# Nanobody edits against an Oxalobacteraceae restriction endonuclease

The target was a restriction endonuclease from Oxalobacteraceae, or possibly one domain of it.

Target sequence: MSLKKLRQLRRQAFEKQNHLCYYCKLPMWEQDQQQFARGQGVPARLVKYGRCTAEHLVARKDGGRDLPENIVAACLWCNASRHRGRQHCAPDPTAYKTRVSQLVGQGIWHPVIASKLARALT

Starting nanobody, numbered sequentially along the chain: QVQLVESGGGLVQPGGSLRLSCVASGFTFSLYVDNWFRQAPGKEREFVAGVQSYNNYTYYADSVKGRFTVSRDDAKNTVYLQMNSLKPEDTGVYYCKRFDVRADENLWGQGTQVTVSS

In silico complex, binder last:
């Protein structure tokens, strides 16, 4: 029940977001990673980081719920990096989005580089 | 000011074809993603197909894969949706949407009606 709803919310966000990550704006894939790797020019060993994930803006442990306003689509890299570490709370999602945008613009954020998009953003 | 204008809709029998056009006029940026959406009466707007301007990567809703093709003509500032093997469930208003990646903004067209009826 909740897993099916979460996947539906992720898919809705993914489509609303033009198949781009909420944070870094790089392309994501849901099902066909081989097509994505070929189409985006991404090495096979790195393609997993472009996988579309459901991102809770407010984490569940902090009271976040599975609602459309709390679920965005984020690539595996951005989602995992936001929640990595020993801190009690993930960074504020607005501040994190701003910081990720800056790092992408400097060319130093993401191991999955869709070369044409990353160069256009920098 | 950028405007998107859809055209090419109409009435067609099941199994028929239509080609939709979305012409962008005014200022346009080189870093954008174009999508087609559709909306049947009483239903939510749903994604149909998209294309990325910077690498021509295309992607499709499962319901239209193999039947619809999205493409771009940069010289005409136009995005196309070729719709083949049309079904009654494809009926709806088709909207073009352009997402400006740098500005983080969506721009919508007015829509064009597609009706698939025997």
């Amino acid at each position: 029940m909740s897993l099916k709803k979460l996947r539906q919310l992720r898919r809705q966000a993914f489509e609303k977001q033009n198949h781009l990550c909420y944070y870094c704006k790089l392309p994501m894939w849901e099902q066909d990673q081989q097509q994505f790797a070929r189409g985006q020019g991404v090495p096979a060993r790195l393609v997993k980081y472009g996988r579309c994930t459901a991102e809770h803006l407010v984490a569940r442990k902090d009271g976040g719920r599975d609602l459309p306003e709390n679920i965005v689509a984020a690539c595996l890299w951005c989602n995992a990096s936001r929640h990595r570490g020993r801190q009690h709370c993930a960074p504020d999602p607005t501040a994190y989005k701003t910081r990720v945008s800056q790092l992408v613009g400097q060319g130093i954020w993401h191991p999955v580089i869709a070369s044409k998009l990353a160069r256009a953003l920098t | 000011q950028v405007q998107l204008v859809e055209s090419g809709g109409g009435l067609v029998q099941p199994g028929g074809s239509l080609r939709l056009s979305c012409v962008a006029s005014g200022f346009t940026f080189s870093l954008y993603v174009d999508n087609w959406f559709r909306q049947a009466p009483g239903k939510e707007r749903e994604f149909v197909a998209g294309v990325q301007s910077y690498n021509n990567y295309t992607y499709y809703a499962d319901s239209v894969k193999g039947r619809f093709t999205v493409s771009r003509d940069d010289a005409k500032n136009t995005v196309y949706l070729q719709m083949n093997s049309l079904k009654p469930e494809d009926t709806g208003v088709y909207y073009c949407k352009r997402f400006d990646v740098r500005a983080d903004e969506n721009l919508w067209g007015q829509g064009t009606q597609v009706t698939v009826s025997s």

All structures and binding effects described here were computed, not measured.

## D104->L

The first candidate put leucine in place of the binder's D104, a CDR3 residue that formed salt bridges with target K25 and K97. This variant was predicted to bind much less tightly than the parent sequence. It could not be placed reliably on the target, probably because leucine offered the lysines no polar partner.

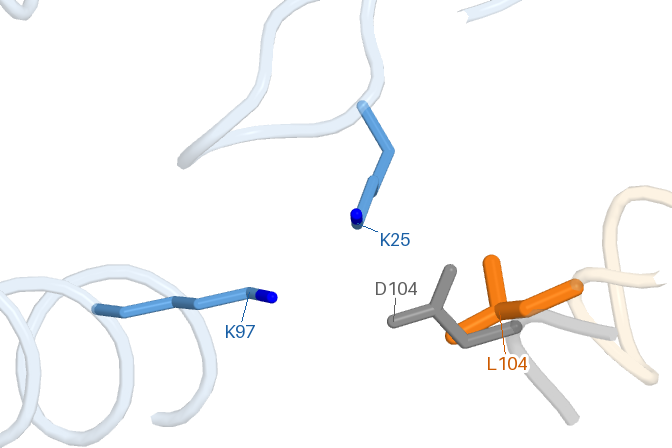
D104->L beside target K25 and K97, with the old side chain gray, the new one orange and target residues blue. Here and below, any dashes link polar atoms that lie close in one sampled model; a bond that most other predictions lack is treated as absent in the text.

## V101->Y

Tyrosine replaced V101 in CDR3, which only grazed target L20 and L121. Predicted binding strength was far lower than for the parent sequence. No convincing complex emerged, and the ring may have been too bulky for the space beside those leucines.

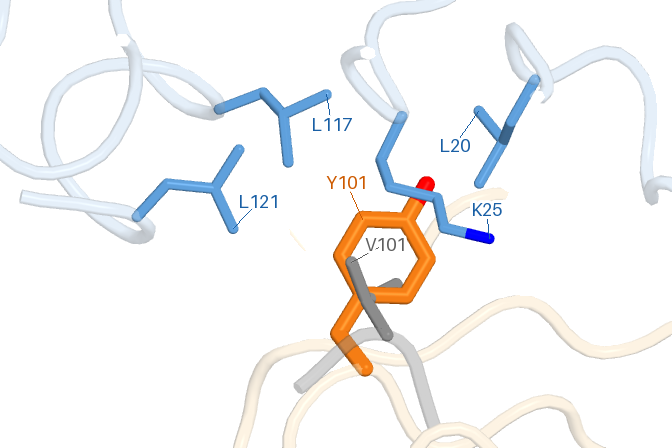
V101->Y overlaid on the parent pose, with target L20, K25, L117 and L121.

## N106->G

The binder's N106, late in CDR3 and in marginal contact with target N18, became glycine. On this prediction, the edit made binding much weaker, leaving the binding mode uncertain. So faint a contact did not explain the loss, though glycine may have loosened the loop.

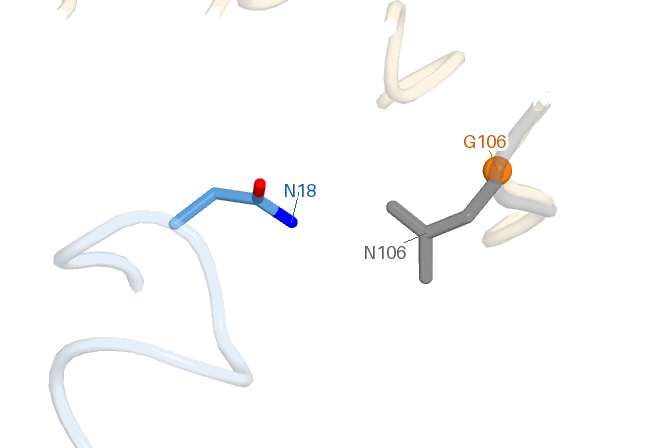
N106->G overlaid on the parent pose, with target N18.

## Q52->M and Y54->F

This candidate changed two CDR2 residues: Q52, hydrogen-bonded to target Q40, and Y54, which lay against target L117. Predicted binding rose, and both edits entered the parent sequence.

M52 gave up the hydrogen bond and settled against target P27, while F54 kept L117 and also reached P27. The proline and leucine probably formed a hydrophobic patch that suited the less polar pair, but neither edit could be credited alone.

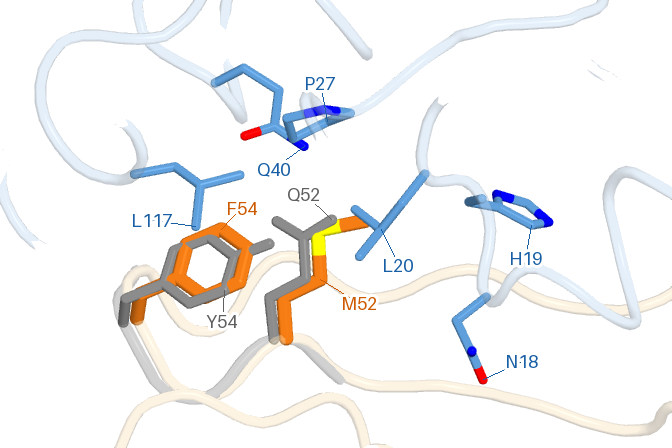
Q52->M and Y54->F with target N18, H19, L20, P27, Q40 and L117.

## N55->H and T58->S

Also in CDR2, histidine replaced N55, which hydrogen-bonded to target Q40, and serine replaced T58, which had no persistent target contact. Modeling suggested that the binder lost much of its affinity, and it gave no dependable pose. Disturbing the remaining bond to Q40 was a plausible cause, although the serine might also have altered the loop's support.

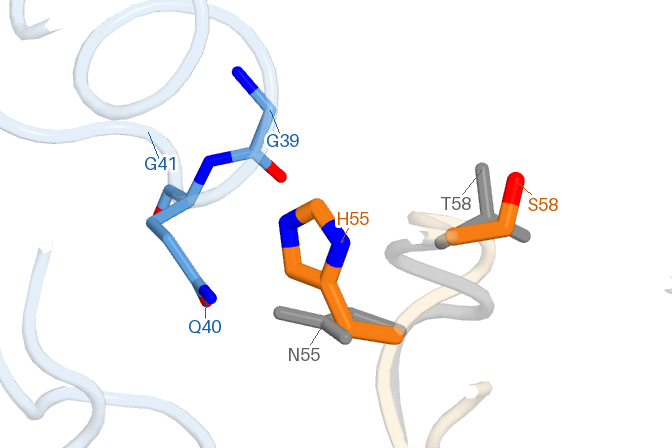
N55->H and T58->S overlaid on the parent pose, with target G39, Q40 and G41.

## Y59->F

This edit removed the hydroxyl from Y59 in CDR2, which hydrogen-bonded to the backbone of target N18 and rested against H19. The variant was predicted to bind more tightly and became the parent sequence.

F59 kept the H19 contact without the hydrogen bond. A partly buried hydroxyl has to shed water, and this bond may not have repaid that cost.

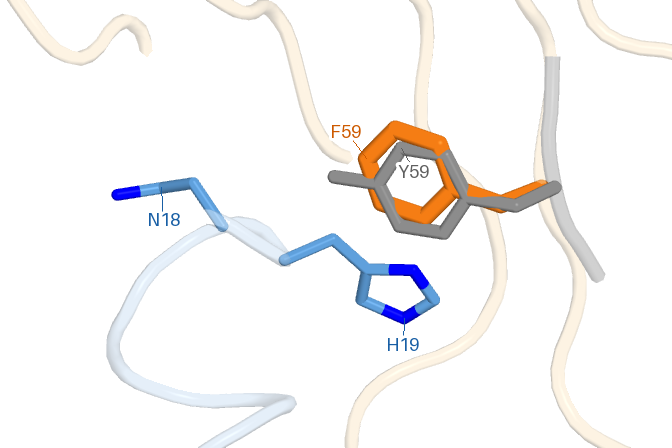
Y59->F with target N18 and H19.

## R102->D and N106->R

Two CDR3 residues changed together: R102, which had hydrogen-bonded to the backbone of target A120 in the starting complex, and N106, which brushed target N18. Computed binding strength fell far below that of the parent sequence, with no trustworthy pose.

Aspartate cannot donate a hydrogen bond to a backbone carbonyl as arginine can. However, position 106 had already proved sensitive to glycine, so either edit could have been responsible.

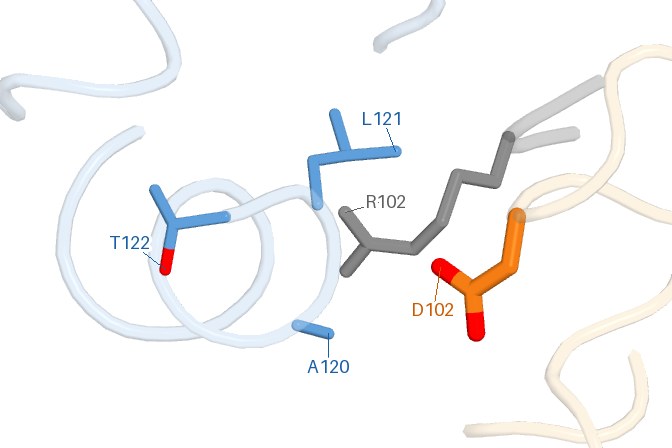
R102->D overlaid on the parent pose, with target A120, L121 and T122.

## F99->H

Histidine replaced F99 in CDR3, whose ring lay against target N18 and L20. The edit made predicted binding stronger and was carried forward.

H99 stayed against N18 and added a hydrogen bond to it. It no longer touched L20, but the binder's V101 now made closer contact there. Histidine probably suited the asparagine by offering both a flat ring and a polar nitrogen.

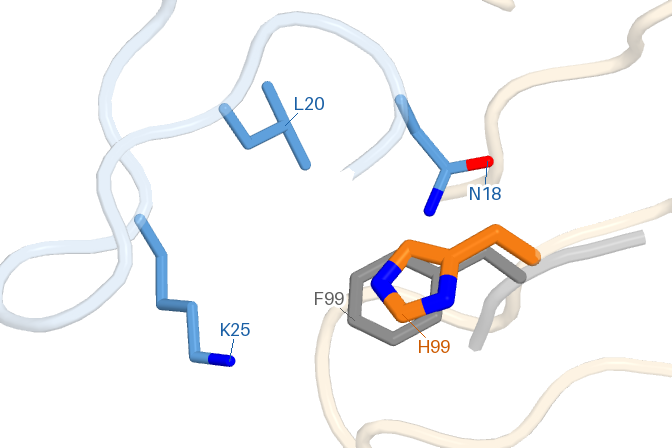
F99->H with target N18, L20 and K25.

## V33->I

This candidate added one carbon to V33 in CDR1, which sat against target N18 and L20. Predicted binding dropped sharply, and the binder's position became uncertain. Valine may already have filled the available space, so that even a methyl group crowded the N18 loop.

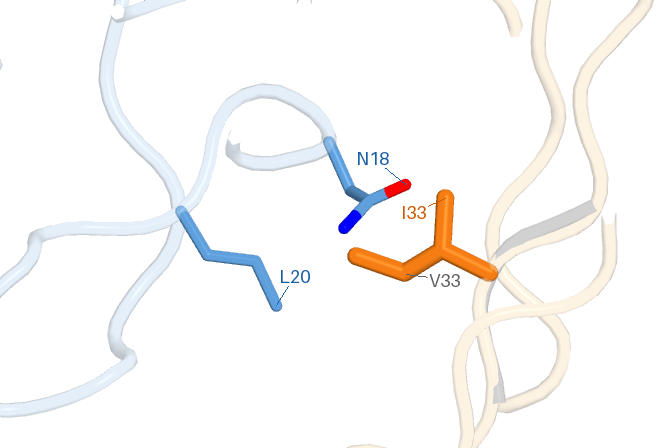
V33->I overlaid on the parent pose, with target N18 and L20.

## D104->S

Serine replaced the binder's D104, removing the charge that paired with target K25 and K97. Modeling suggested that the binder retained its affinity, and the parent sequence was kept.

S104 hydrogen-bonded to K25. Set beside the leucine result, obtained on an earlier parent sequence, this suggested that a polar partner mattered more than a full charge.

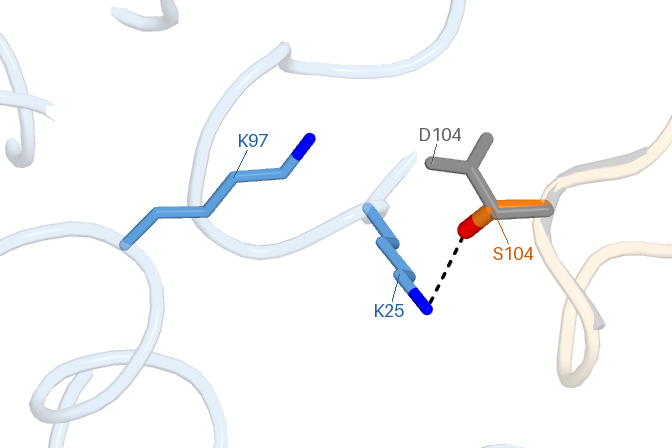
D104->S with target K25 and K97.

## D104->E

Glutamate lengthened the same acidic side chain, which bridged target K25 and K97. This variant was expected to bind about as tightly as the parent sequence and was not adopted.

E104 preserved both salt bridges and also leaned against K25. The flexible lysines presumably accommodated either length.

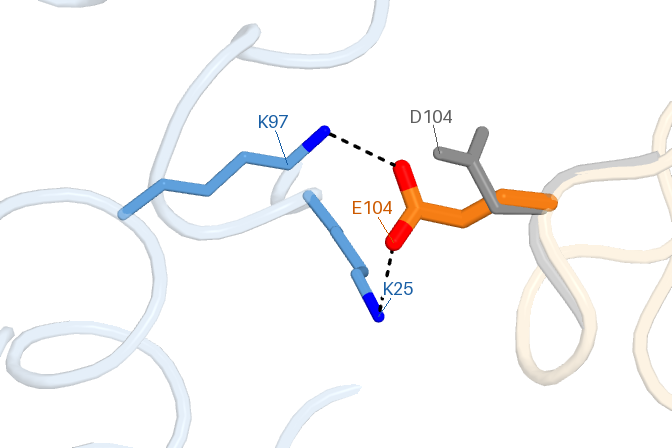
D104->E with target K25 and K97.

## H99->S

Serine replaced the binder's H99, which both lay against target N18 and hydrogen-bonded to it. Predicted binding strength was far lower than for the parent sequence.

S99 still made a hydrogen bond to N18, but the ring's packing was gone. Elsewhere, binder L31 lost target L121, binder V33 lost target L20, and binder K97 lost its bond to the backbone of target K16. A ring at 99, whether phenylalanine or histidine, apparently helped seat the surrounding interface.

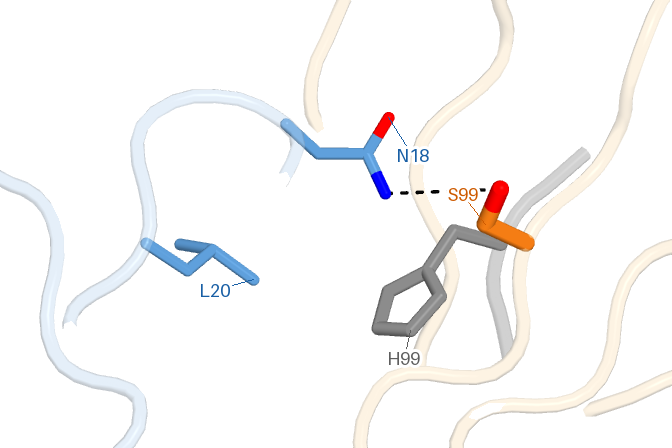
H99->S with target N18 and L20.

## F54->K

Lysine replaced F54 in CDR2, which covered target P27 and L117. On this prediction, binding became much weaker, and no credible complex formed. Tyrosine and phenylalanine had both been accommodated, so a flexible, charged chain was probably a poor match for this nonpolar surface.

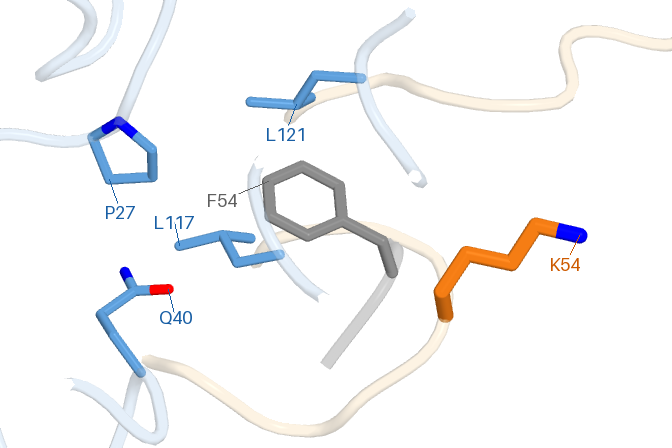
F54->K overlaid on the parent pose, with target P27, Q40, L117 and L121.

## M52->I

The binder's M52, in contact with target P27, became isoleucine. Computed binding dropped steeply, with no well-defined pose. Hydrophobicity alone was evidently not enough. Glutamine and methionine are unbranched near the backbone, and isoleucine's early branch may have fitted badly.

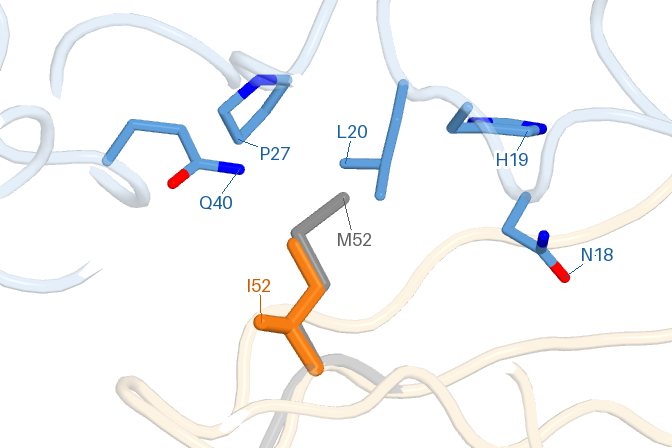
M52->I overlaid on the parent pose, with target N18, H19, L20, P27 and Q40.

## F59->M

Methionine replaced the binder's F59 against target H19. Modeling suggested that affinity was about unchanged, so phenylalanine stayed.

M59 maintained the H19 contact, and the binder's framework residue F47 regained its own contact with that histidine. The site seemed to favor nonpolar bulk without requiring a ring.

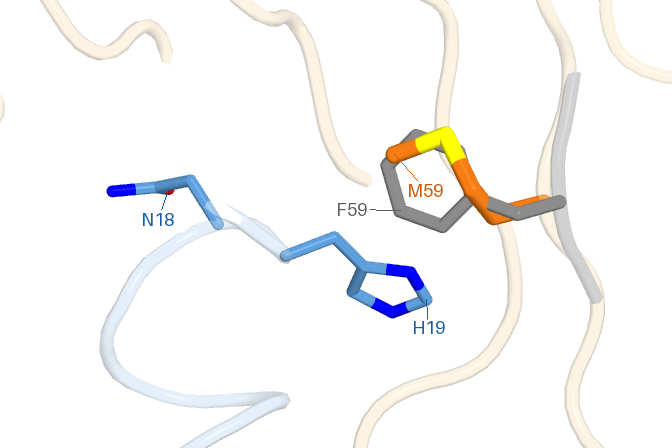
F59->M with target N18 and H19.

## M52->R

Here arginine replaced the binder's M52 beside target P27. The variant was predicted to bind far less tightly than the parent sequence and could not be positioned with confidence. Although arginine is also unbranched near the backbone, its large, charged tip was probably hard to bury where neutral glutamine and methionine had fitted.

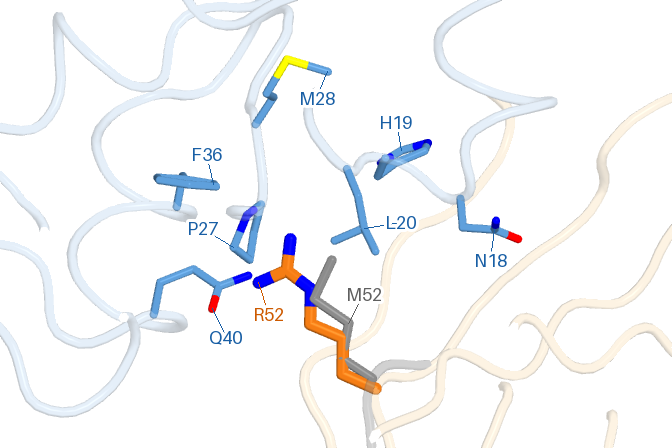
M52->R overlaid on the parent pose, with target N18, H19, L20, P27, M28, F36 and Q40.

## L31->E

Glutamate replaced L31 in CDR1, which rested against target A120 and L121. Predicted binding strength was lower than for the parent sequence.

E31 still touched L121 but lost A120, and binder K97 lost its hydrogen bond to the backbone of target K16. A carboxylate probably sat poorly on this hydrophobic end of the helix.

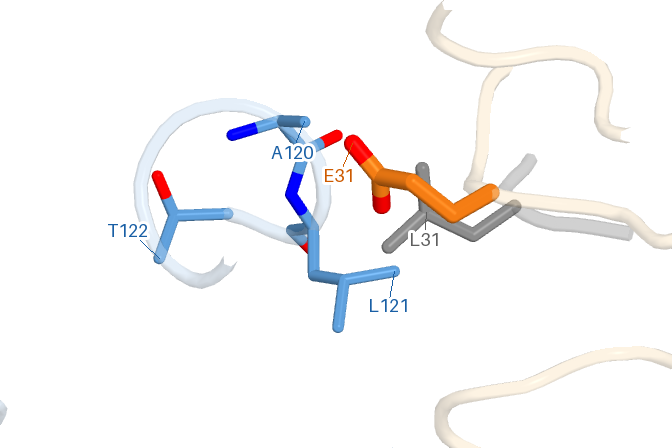
L31->E with target A120, L121 and T122.

## The final design and the target's preferences

The best design carried Q52->M, Y54->F, Y59->F and F99->H. It was predicted to bind far better than the starting nanobody, although its modelled interface was only moderately confident.

Final sequence: QVQLVESGGGLVQPGGSLRLSCVASGFTFSLYVDNWFRQAPGKEREFVAGVMSFNNYTFYADSVKGRFTVSRDDAKNTVYLQMNSLKPEDTGVYYCKRHDVRADENLWGQGTQVTVSS

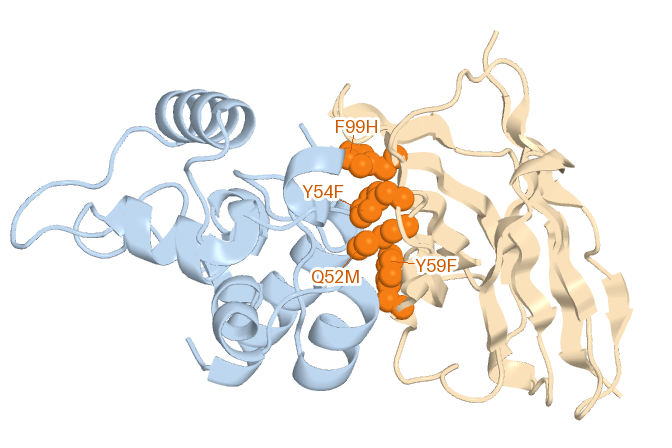
The final complex, with the target pale blue, the binder pale orange and side chains that differ from the start as orange spheres.

The predictions favor a close, polar fit around target N18, with hydrogen bonds from binder N35, K97 and H99 and a small valine at 33. Position 99 does best with a ring that can also hydrogen-bond.

Around that center they favor nonpolar side chains: binder M52 and F54 over target P27 and L117, binder L31 and V101 near target L121, and phenylalanine or methionine at 59 against target H19. Binder 104 should offer target K25 a polar partner, whether aspartate, glutamate or serine. Binder N55 at target Q40, Y57 across target F36, G39 and Q40, and F47 at target E15 complete the interface, though none was tested alone.

The predictions argue against charge at binder positions 31, 52 and 54, isoleucine at 33 or 52, serine at 99, tyrosine at 101, leucine at 104 and glycine at 106.